Researcher: How does a nanobody grip a surface where greasy side chains lie among charged ones, next to a strand whose backbone needs hydrogen-bond partners? That is the problem posed by this HPF/RaiA family ribosome-associated protein from Skermanella.

The target sequence is: MIKIEITLSTARLNADRAWDDQFDPVDYAHKLEGRLRPRLEHVVVRTTALGHDHNVDIILPDKAADRQDMTDMLARRIVEAVRSFHQEAPGTVSRLPPRRFQGTG

The starting nanobody, numbered sequentially rather than by an antibody scheme, is: QVQLVESGGGSVQAGGSLRLSCAASGNTFSLIYVGWFRQGPGKEREGVASIDFLLDSTYYTDSVKGRFTISQDNAKNTIYLQMNSLKPEDTAMYFCAGRGFGTSYSSGLGSMRYWGRGTQVTVSS

Modelled complex:
């Protein structure tokens, strides 16, 4: 069974977004996972606040033939799907509540 | 496998500009991100700028924001670092580096980090 584990950095996820227009990372991961599952078996999407690295791991069965070719095919599918989802994310993914308290002191 | 080859380093006076190139070859669609690290004299290696292929975004360390621009040319499989308003503290060996998709069998995850050999940038007062 092919397993795919995607870990997204929340810092990179929101790098280009305004402080009051930040994607909710939990909702982002949930919806991206739902987008990927019709095409990919056993995909899990997580987020991390630690660091600026994404990680994508493709776990192949021990007996899979042409393991490098299979990894290359899956990598192409993953990149294409994630980029397509990210382009749609502004209209799809919930936002974190804005931070509003600093001016009332 | 991905190979990364840097070019474009050299000497320049403070306030000047340089453009570094990183030619990528091999299975480049397997990259999650690619970017530039640098190591100055007596210092630890630090990240400078990167392109995130998964989210199609960029990152810059604070000390170079507004002065350096990372970009790519997909037709040439090349990424660039345009360095403007250079300062003596930018003097360093600059490395192109990336992280690719890992394959995990029974032994765990295999995210591979790829490094170029580096290109020297020297900024004189």
């Amino acid at each position: 069974m092919i397993k795919i584990e995607i870990t997204l950095s929340t810092a990179r996820l929101n790098a280009d977004r305004a402080w009051d227009d930040q994607f909710d990372p939990v909702d982002y991961a949930h919806k991206l996972e739902g987008r990927l599952r019709p095409r990919l078996e056993h995909v899990v999407v997580r987020t991390t606040a630690l660091g600026h690295d994404h990680n994508v791991d493709i776990i192949l069965p021990d007996k899979a033939a042409d393991r490098q070719d299979m990894t290359d095919m899956l990598a192409r599918r993953i990149v294409e799907a994630v980029r397509s989802f990210h382009q749609e994310a502004p209209g799809t993914v919930s936002r974190l509540p804005p931070r509003r308290f600093q001016g009332t002191g | 496998q991905v190979q990364l080859v840097e070019s474009g380093g050299g000497s320049v006076q403070a306030g000047g500009s340089l453009r570094l190139s990183c030619a990528a070859s091999g299975n480049t669609f397997s990259l999650i991100y690619v970017g530039w690290f640098r190591q100055g004299p007596g210092k630890e290696r630090e990240g400078v700028a990167s392109i995130d292929f998964l989210l199609d975004s960029t990152y810059y360390t604070d000390s170079v924001k507004g002065r350096f621009t990372i970009s790519q040319d997909n037709a040439k499989n090349t990424i660039y670092l345009q360095m403007n308003s250079l300062k003596p503290e930018d003097t360093a060996m600059y490395f192109c580096a990336g992280r690719g998709f890992g394959t995990s069998y029974s032994s765990g995850l295999g995210s591979m980090r790829y490094w170029g050999r580096g290109t020297q940038v020297t900024v004189s007062s």

Modeller: All structures and outcomes here are model predictions, so experiments might show something different. Each candidate is compared with the template, the best design so far.

Researcher: Take Asp52Gly with Leu55Ala, in the binder's CDR2. Asp52 hydrogen-bonds to target His54, and Leu55 rests against target Arg12, Leu13, His54 and His86.

Modeller: The pair ranks far worse, with no reliable binding mode. Shortening both side chains probably strips away polar and nonpolar support together.

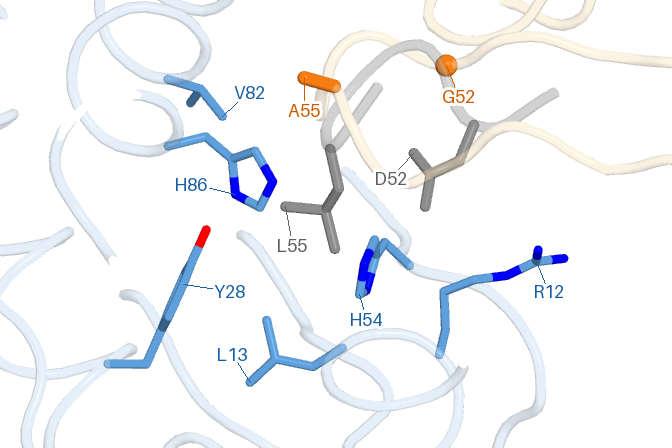
Leu55Ala and Asp52Gly, with old side chains gray, new ones orange, and target residues, including Arg12, His54 and His86, blue. The close-ups each come from a single predicted structure, whose polar contacts are dashed; the text goes by what most predictions agree on, which may be fewer bonds.

Researcher: What about Leu55Gln at that same patch, with Ser111Lys in CDR3, where the serine hydrogen-bonds to target Asn55?

Modeller: That is predicted to be strongly deleterious, and the binder's placement becomes uncertain. Glutamine may be too polar for the patch, though the lysine could also be responsible.

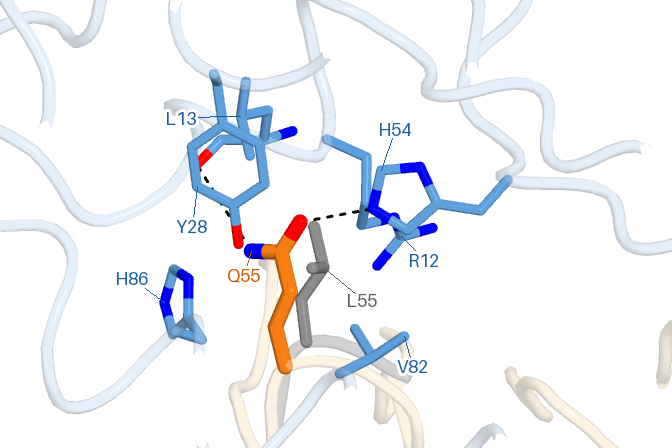
Leu55Gln beside target Arg12, Leu13, His54 and His86.

Researcher: In CDR3, Gly102 pairs backbone to backbone with target Val56 and Ile58, and Ser104 with target Ile58 and Leu60. How do Gly102Asp and Ser104Pro fare?

Modeller: They rank worse, and no dependable complex emerges. Proline has no amide hydrogen and restricts the backbone, so it plausibly disrupts this strand pairing.

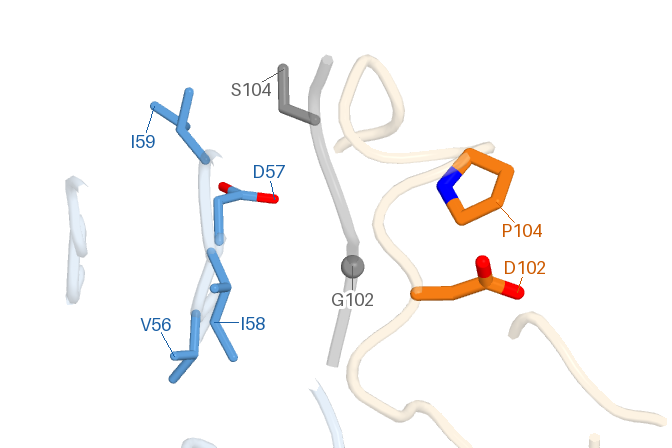
Ser104Pro and Gly102Asp laid onto the earlier pose, along target Val56 to Ile59.

Researcher: Suppose that glycine takes Gly102Asn, alongside Leu54Glu in CDR2. The leucine touches target His54 and Val82.

Modeller: This candidate is computed to be highly unfavorable. Its geometry is unresolved, but burying a carboxylate beside valine is a likely cost.

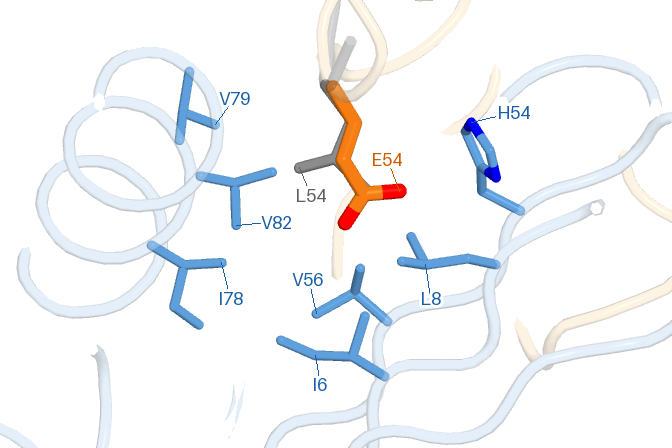
Leu54Glu laid onto the earlier pose, near target His54, Val79 and Val82.

Researcher: And Leu54Trp with Phe53Trp? The backbone of binder Phe53 hydrogen-bonds to target Arg83.

Modeller: It ranks far worse, without a trustworthy pose. Adjacent tryptophans may be too bulky here, however hydrophobic they are.

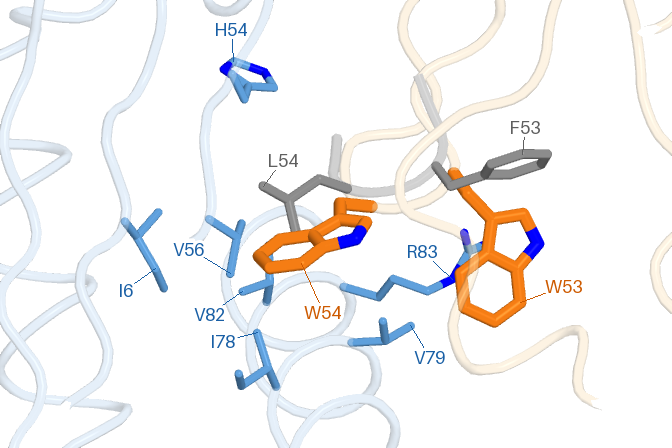
Leu54Trp and Phe53Trp near target His54, Val82 and Arg83.

Researcher: What if Leu54Lys accompanies Asn27His? Asn27, in CDR1, hydrogen-bonds to target Asp72.

Modeller: Together they are predicted to be strongly deleterious, and the binder finds no clear seat. Charge in the leucine's nonpolar surroundings is a suspect, although neither swap is isolated.

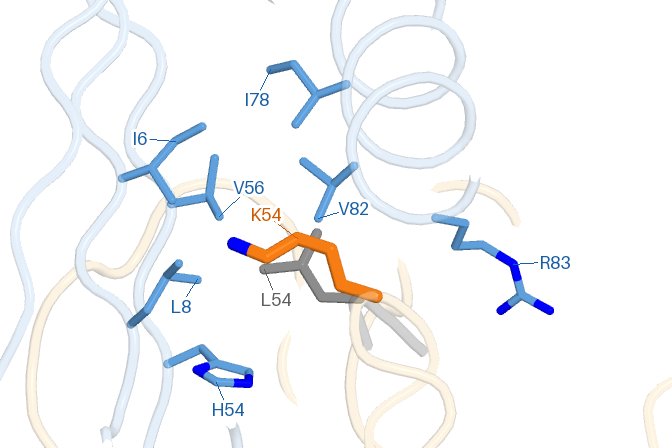
Leu54Lys laid onto the earlier pose, near target His54, Val56 and Val82.

Researcher: Consider Phe101Ile and Thr103Val in CDR3. Phe101 lies against target Val56, Ile58, Ala75, Ile78 and Val79, and Thr103 against target Leu60.

Modeller: This candidate ranks better and becomes the template. Ile101 keeps target Val56, Ile58 and Ala75, while Val103 touches target Leu60 and Thr71. Binder Tyr105 also shifts from target Arg67 to Lys63 and Asp66. Both new residues are nonpolar and beta-branched, which may suit an extended segment lying between the target's strand and helix.

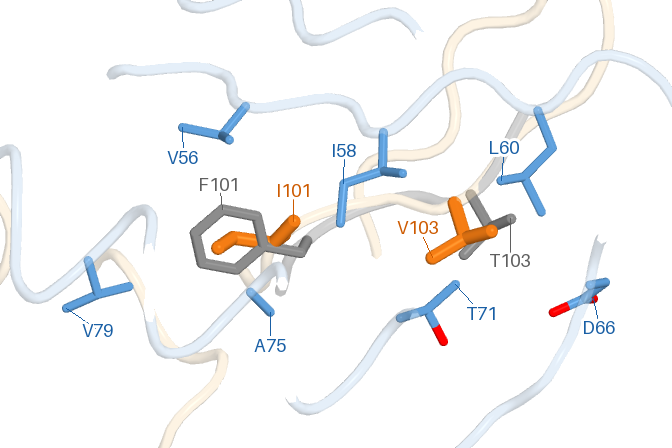
Phe101Ile and Thr103Val among target Val56, Ile58, Leu60, Thr71 and Ala75.

Researcher: Binder Leu54 now contacts target His54, Val79 and Val82. What does Leu54Ser do alone?

Modeller: It is computed to be highly unfavorable, leaving the docking uncertain. This single swap implicates the leucine directly: serine is probably too small and polar to cover those valines.

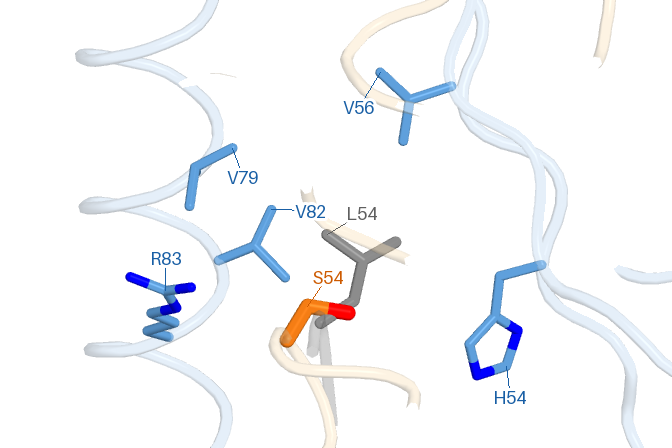
Leu54Ser facing target His54, Val79 and Val82.

Researcher: How about Tyr33Phe and Asp52Glu? Tyr33, in CDR1, leans on target Asp53, and Asp52 touches and hydrogen-bonds to target His54.

Modeller: The combination ranks worse. Phe33 retains its contact, while Glu52 lies against target Arg12 and His54 without the hydrogen bond. The extra methylene may carry the carboxylate out of position.

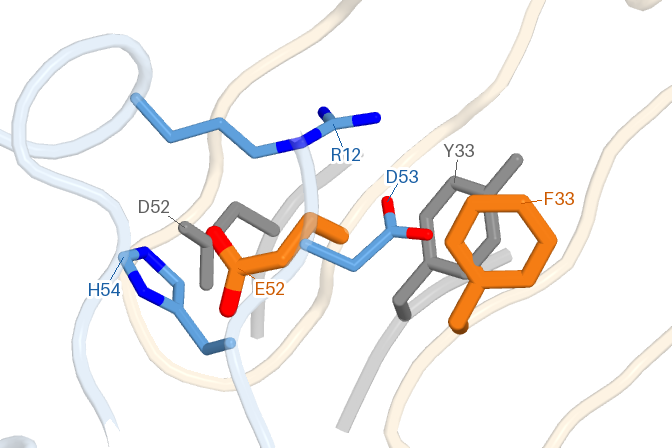
Asp52Glu and Tyr33Phe with target Arg12, Asp53 and His54.

Researcher: What happens with Phe53Ile, where the binder's backbone bonds to target Arg83?

Modeller: That swap is predicted to be beneficial and is carried forward. The backbone bond persists. Elsewhere, binder Ile101 gains target Ile78, while some contacts disappear, including binder Ser50's bond to target Arg12. These changes don't clearly explain the gain.

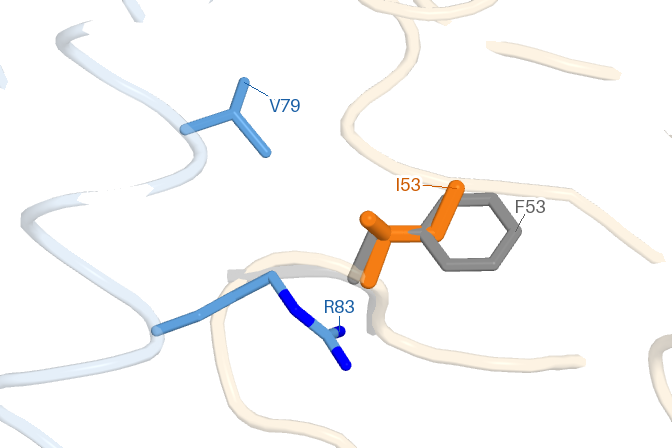
Phe53Ile beside target Val79 and Arg83.

Researcher: Now take Leu55Trp and Tyr105Asn. Leu55 still meets target Arg12, Leu13, His54 and His86. Tyr105 touches target Leu60, Asp62 and Lys63 and hydrogen-bonds to Asp66.

Modeller: They are computed to be unfavorable. Trp55 reaches target Ile6, Leu8, Val56 and Val82 and bonds to Tyr28, but binder Asp52 loses its bond to target His54. Asn105 keeps only target Leu60. Either a displaced CDR2 or the missing tyrosine could outweigh the new packing.

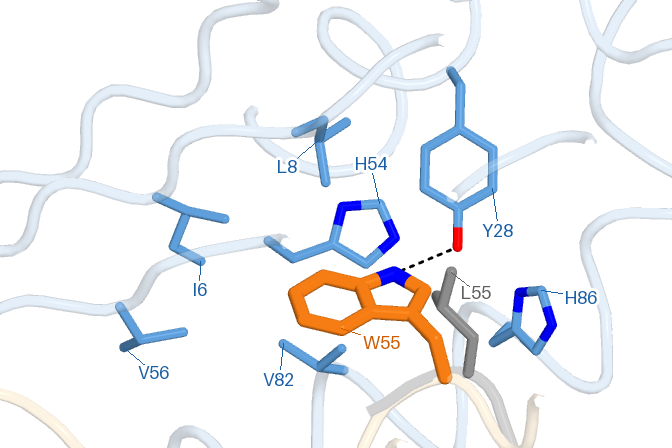
Leu55Trp among target Ile6, Leu8, Tyr28, His54 and His86.

Researcher: And Leu55Pro with Ser30Tyr? Ser30, in CDR1, only grazes target Ala75.

Modeller: That pair ranks worse. Tyr30 hydrogen-bonds to target Thr71 and Asp72, but Pro55 touches only target Arg83 and His86, and binder Leu54 loses target Val79 and Val82. The damage in CDR2 probably exceeds any benefit in CDR1.

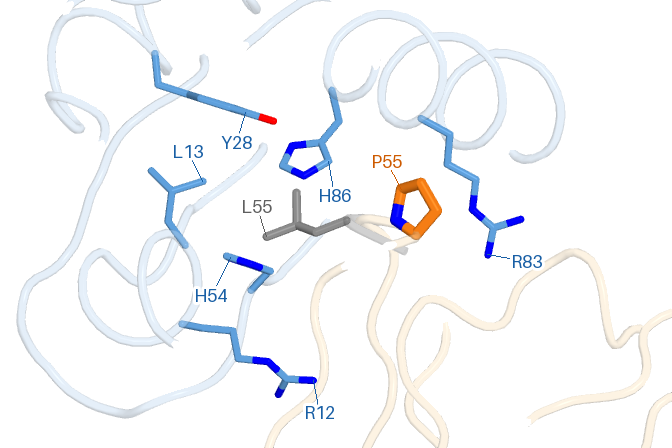
Leu55Pro near target Arg12, Leu13, Arg83 and His86.

Researcher: What about Ser30Arg at that position, with Phe29Ser? Binder Phe29 lies against target Asp72 and Arg76.

Modeller: These swaps are computed to be favorable, and both enter the template. Ser29 bonds to the backbone of target Asp72 and still touches Arg76. Arg30 forms a salt bridge with target Asp72 and a hydrogen bond with Thr71. Polar partners seem to suit this charged stretch of helix, though the credit can't be divided.

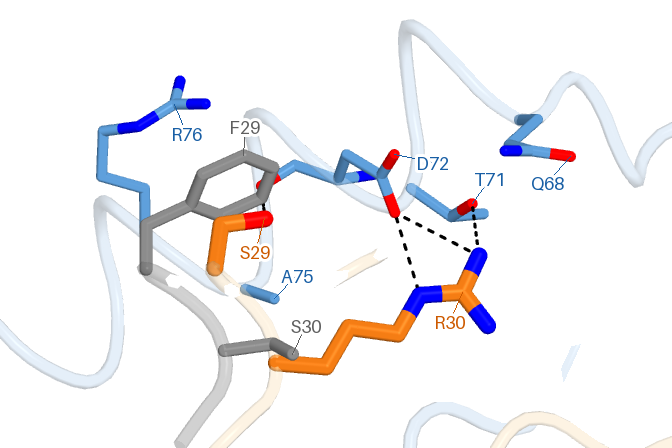
Phe29Ser and Ser30Arg against target Thr71, Asp72 and Arg76.

Researcher: Leu55Phe alters the leucine beside target Leu13 and His86, and comes with Ser106Pro. Ser106, in CDR3, now pairs with the backbone of target Leu60.

Modeller: The candidate ranks far worse. Phe55 keeps the leucine's partners and adds target Leu8. Pro106 trades its backbone bond for contact with target Pro61, and binder Arg99, Gly110 and Ser111 lose hydrogen bonds to the target strand. That suggests a distorted CDR3, without clearing the phenylalanine.

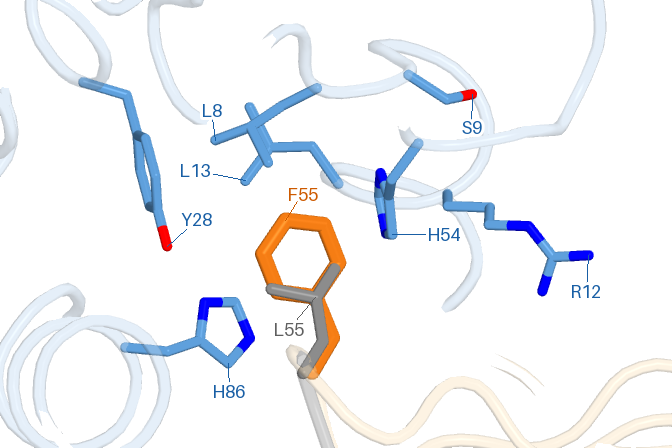
Leu55Phe among target Leu8, Arg12, Leu13, His54 and His86.

Researcher: How does Gly102Arg fare, within the backbone pairing to target Val56 and Ile58?

Modeller: It is predicted to be neutral, so the template keeps glycine. Arg102 makes the same backbone bonds. Its side chain presumably points clear, so the pairing doesn't appear to require glycine.

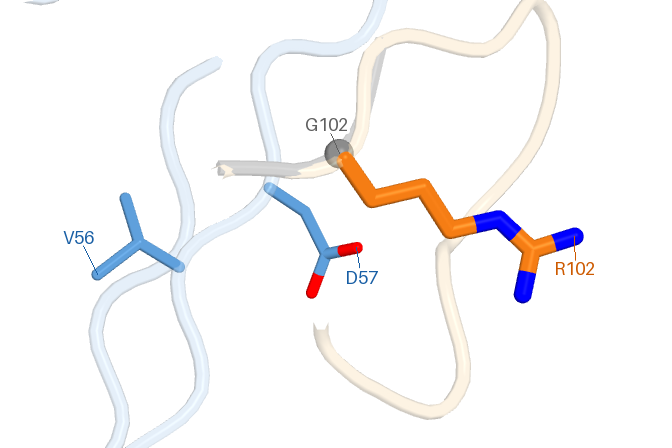
Gly102Arg beside target Val56 and Asp57.

Researcher: Suppose Asp52Glu and Leu54Glu come together, changing the residue bonded to target His54 and the one covering target Val79 and Val82.

Modeller: They rank far worse, with no credible arrangement of the complex. Each also appears in an earlier losing candidate, and charge against the valines is probably the larger penalty.

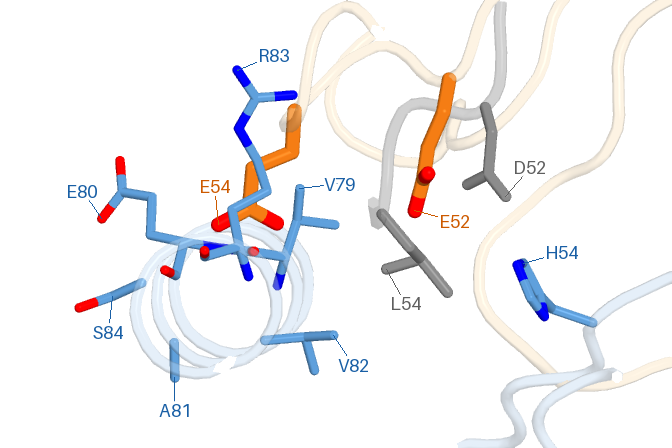
Leu54Glu and Asp52Glu laid onto the earlier pose, near target His54, Val79 and Val82.

Researcher: Ser57, in CDR2, just brushes target Asp16. What comes of Ser57Lys?

Modeller: It ranks about the same and isn't kept. Lys57 forms a salt bridge with target Asp16, bonds to the backbone of target Arg12 and Leu13, and touches His86. The cost of desolvating and ordering a lysine may cancel those gains.

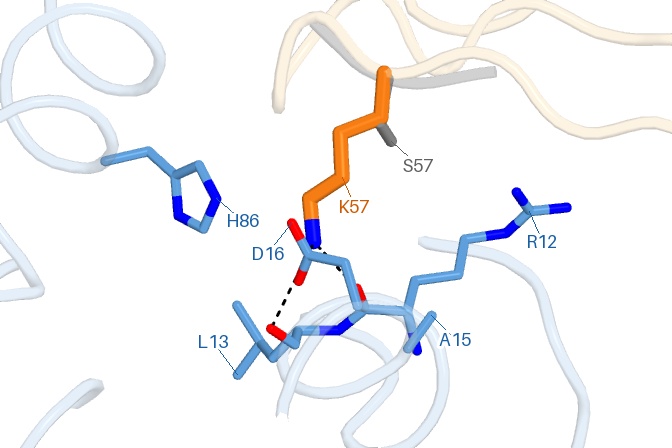
Ser57Lys with target Arg12, Leu13, Asp16 and His86.

Researcher: And Leu54Asp alone, where the leucine meets target His54, Val79 and Val82?

Modeller: That is predicted to be strongly deleterious, and the interface can't be placed reliably. Aspartate has roughly leucine's branched shape, so the likely problem is its charge in a greasy site.

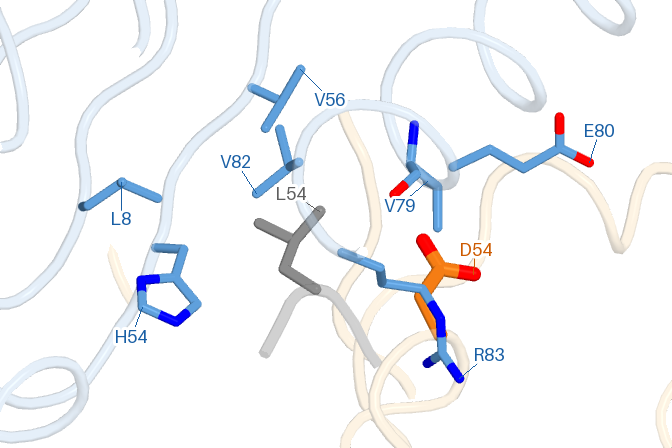
Leu54Asp laid onto the earlier pose, near target His54, Val79 and Val82.

Researcher: What about Ser104Tyr with Tyr105Ser? Ser104 pairs with the backbone of target Ile58 and Leu60, while Tyr105 contacts target Leu60, Asp62, Lys63 and Asp66.

Modeller: The exchange ranks better and becomes the template. Tyr104 preserves the backbone bonds and adds packing against target Ile59, while Ser105 touches target Asp66. Binder Arg30 gains a salt bridge to target Asp66, though binder Arg99 loses one to target Asp53. Covering the isoleucine with a ring may reinforce the strand pairing, but either swap could contribute.

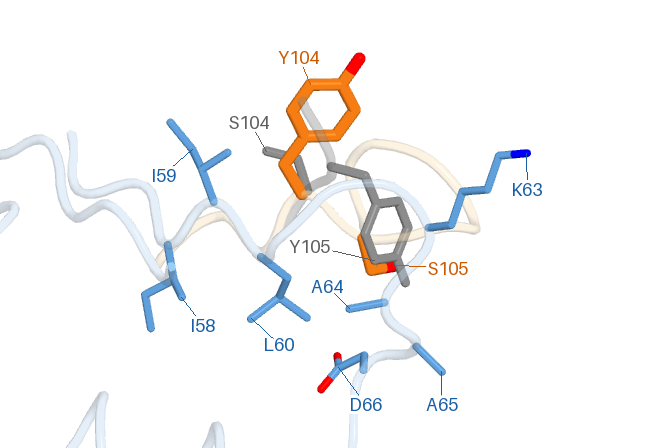
Tyr105Ser and Ser104Tyr beside target Ile58, Ile59, Leu60 and Asp66.

Researcher: Which design is best overall?

Modeller: The one carrying Phe29Ser, Ser30Arg, Phe53Ile, Phe101Ile, Thr103Val, Ser104Tyr and Tyr105Ser. It ranks far better than the start, and its interface is predicted with confidence.

Its sequence is: QVQLVESGGGSVQAGGSLRLSCAASGNTSRLIYVGWFRQGPGKEREGVASIDILLDSTYYTDSVKGRFTISQDNAKNTIYLQMNSLKPEDTAMYFCAGRGIGVYSSSGLGSMRYWGRGTQVTVSS

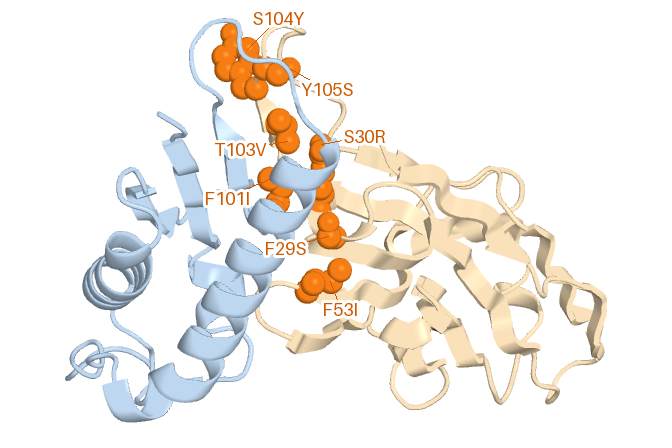
The final complex, with the target pale blue, the binder pale orange, and side chains that differ from the start as orange spheres.

Researcher: So what does this target want from a binder?

Modeller: The predictions favor a CDR3 that pairs, through binder positions 102 and 104, with the backbone of target Val56, Ile58 and Leu60. Branched nonpolar residues at 101 and 103 do well together, as does tyrosine at 104 with serine at 105. In CDR1, they favor serine at 29 with arginine at 30, the latter facing target Asp66 and Asp72.

In CDR2, they favor isoleucine at 53 and, most clearly, leucine at 54 against target Val79 and Val82. Binder Asp52 and Leu55 also look worth keeping around target His54, although that evidence comes only from paired swaps.

They argue against small polar or charged residues at binder position 54, and more tentatively against extra bulk at 53 to 55 and proline at 55, 104 or 106. Added contacts, as with lysine at 57, don't by themselves ensure stronger predicted binding.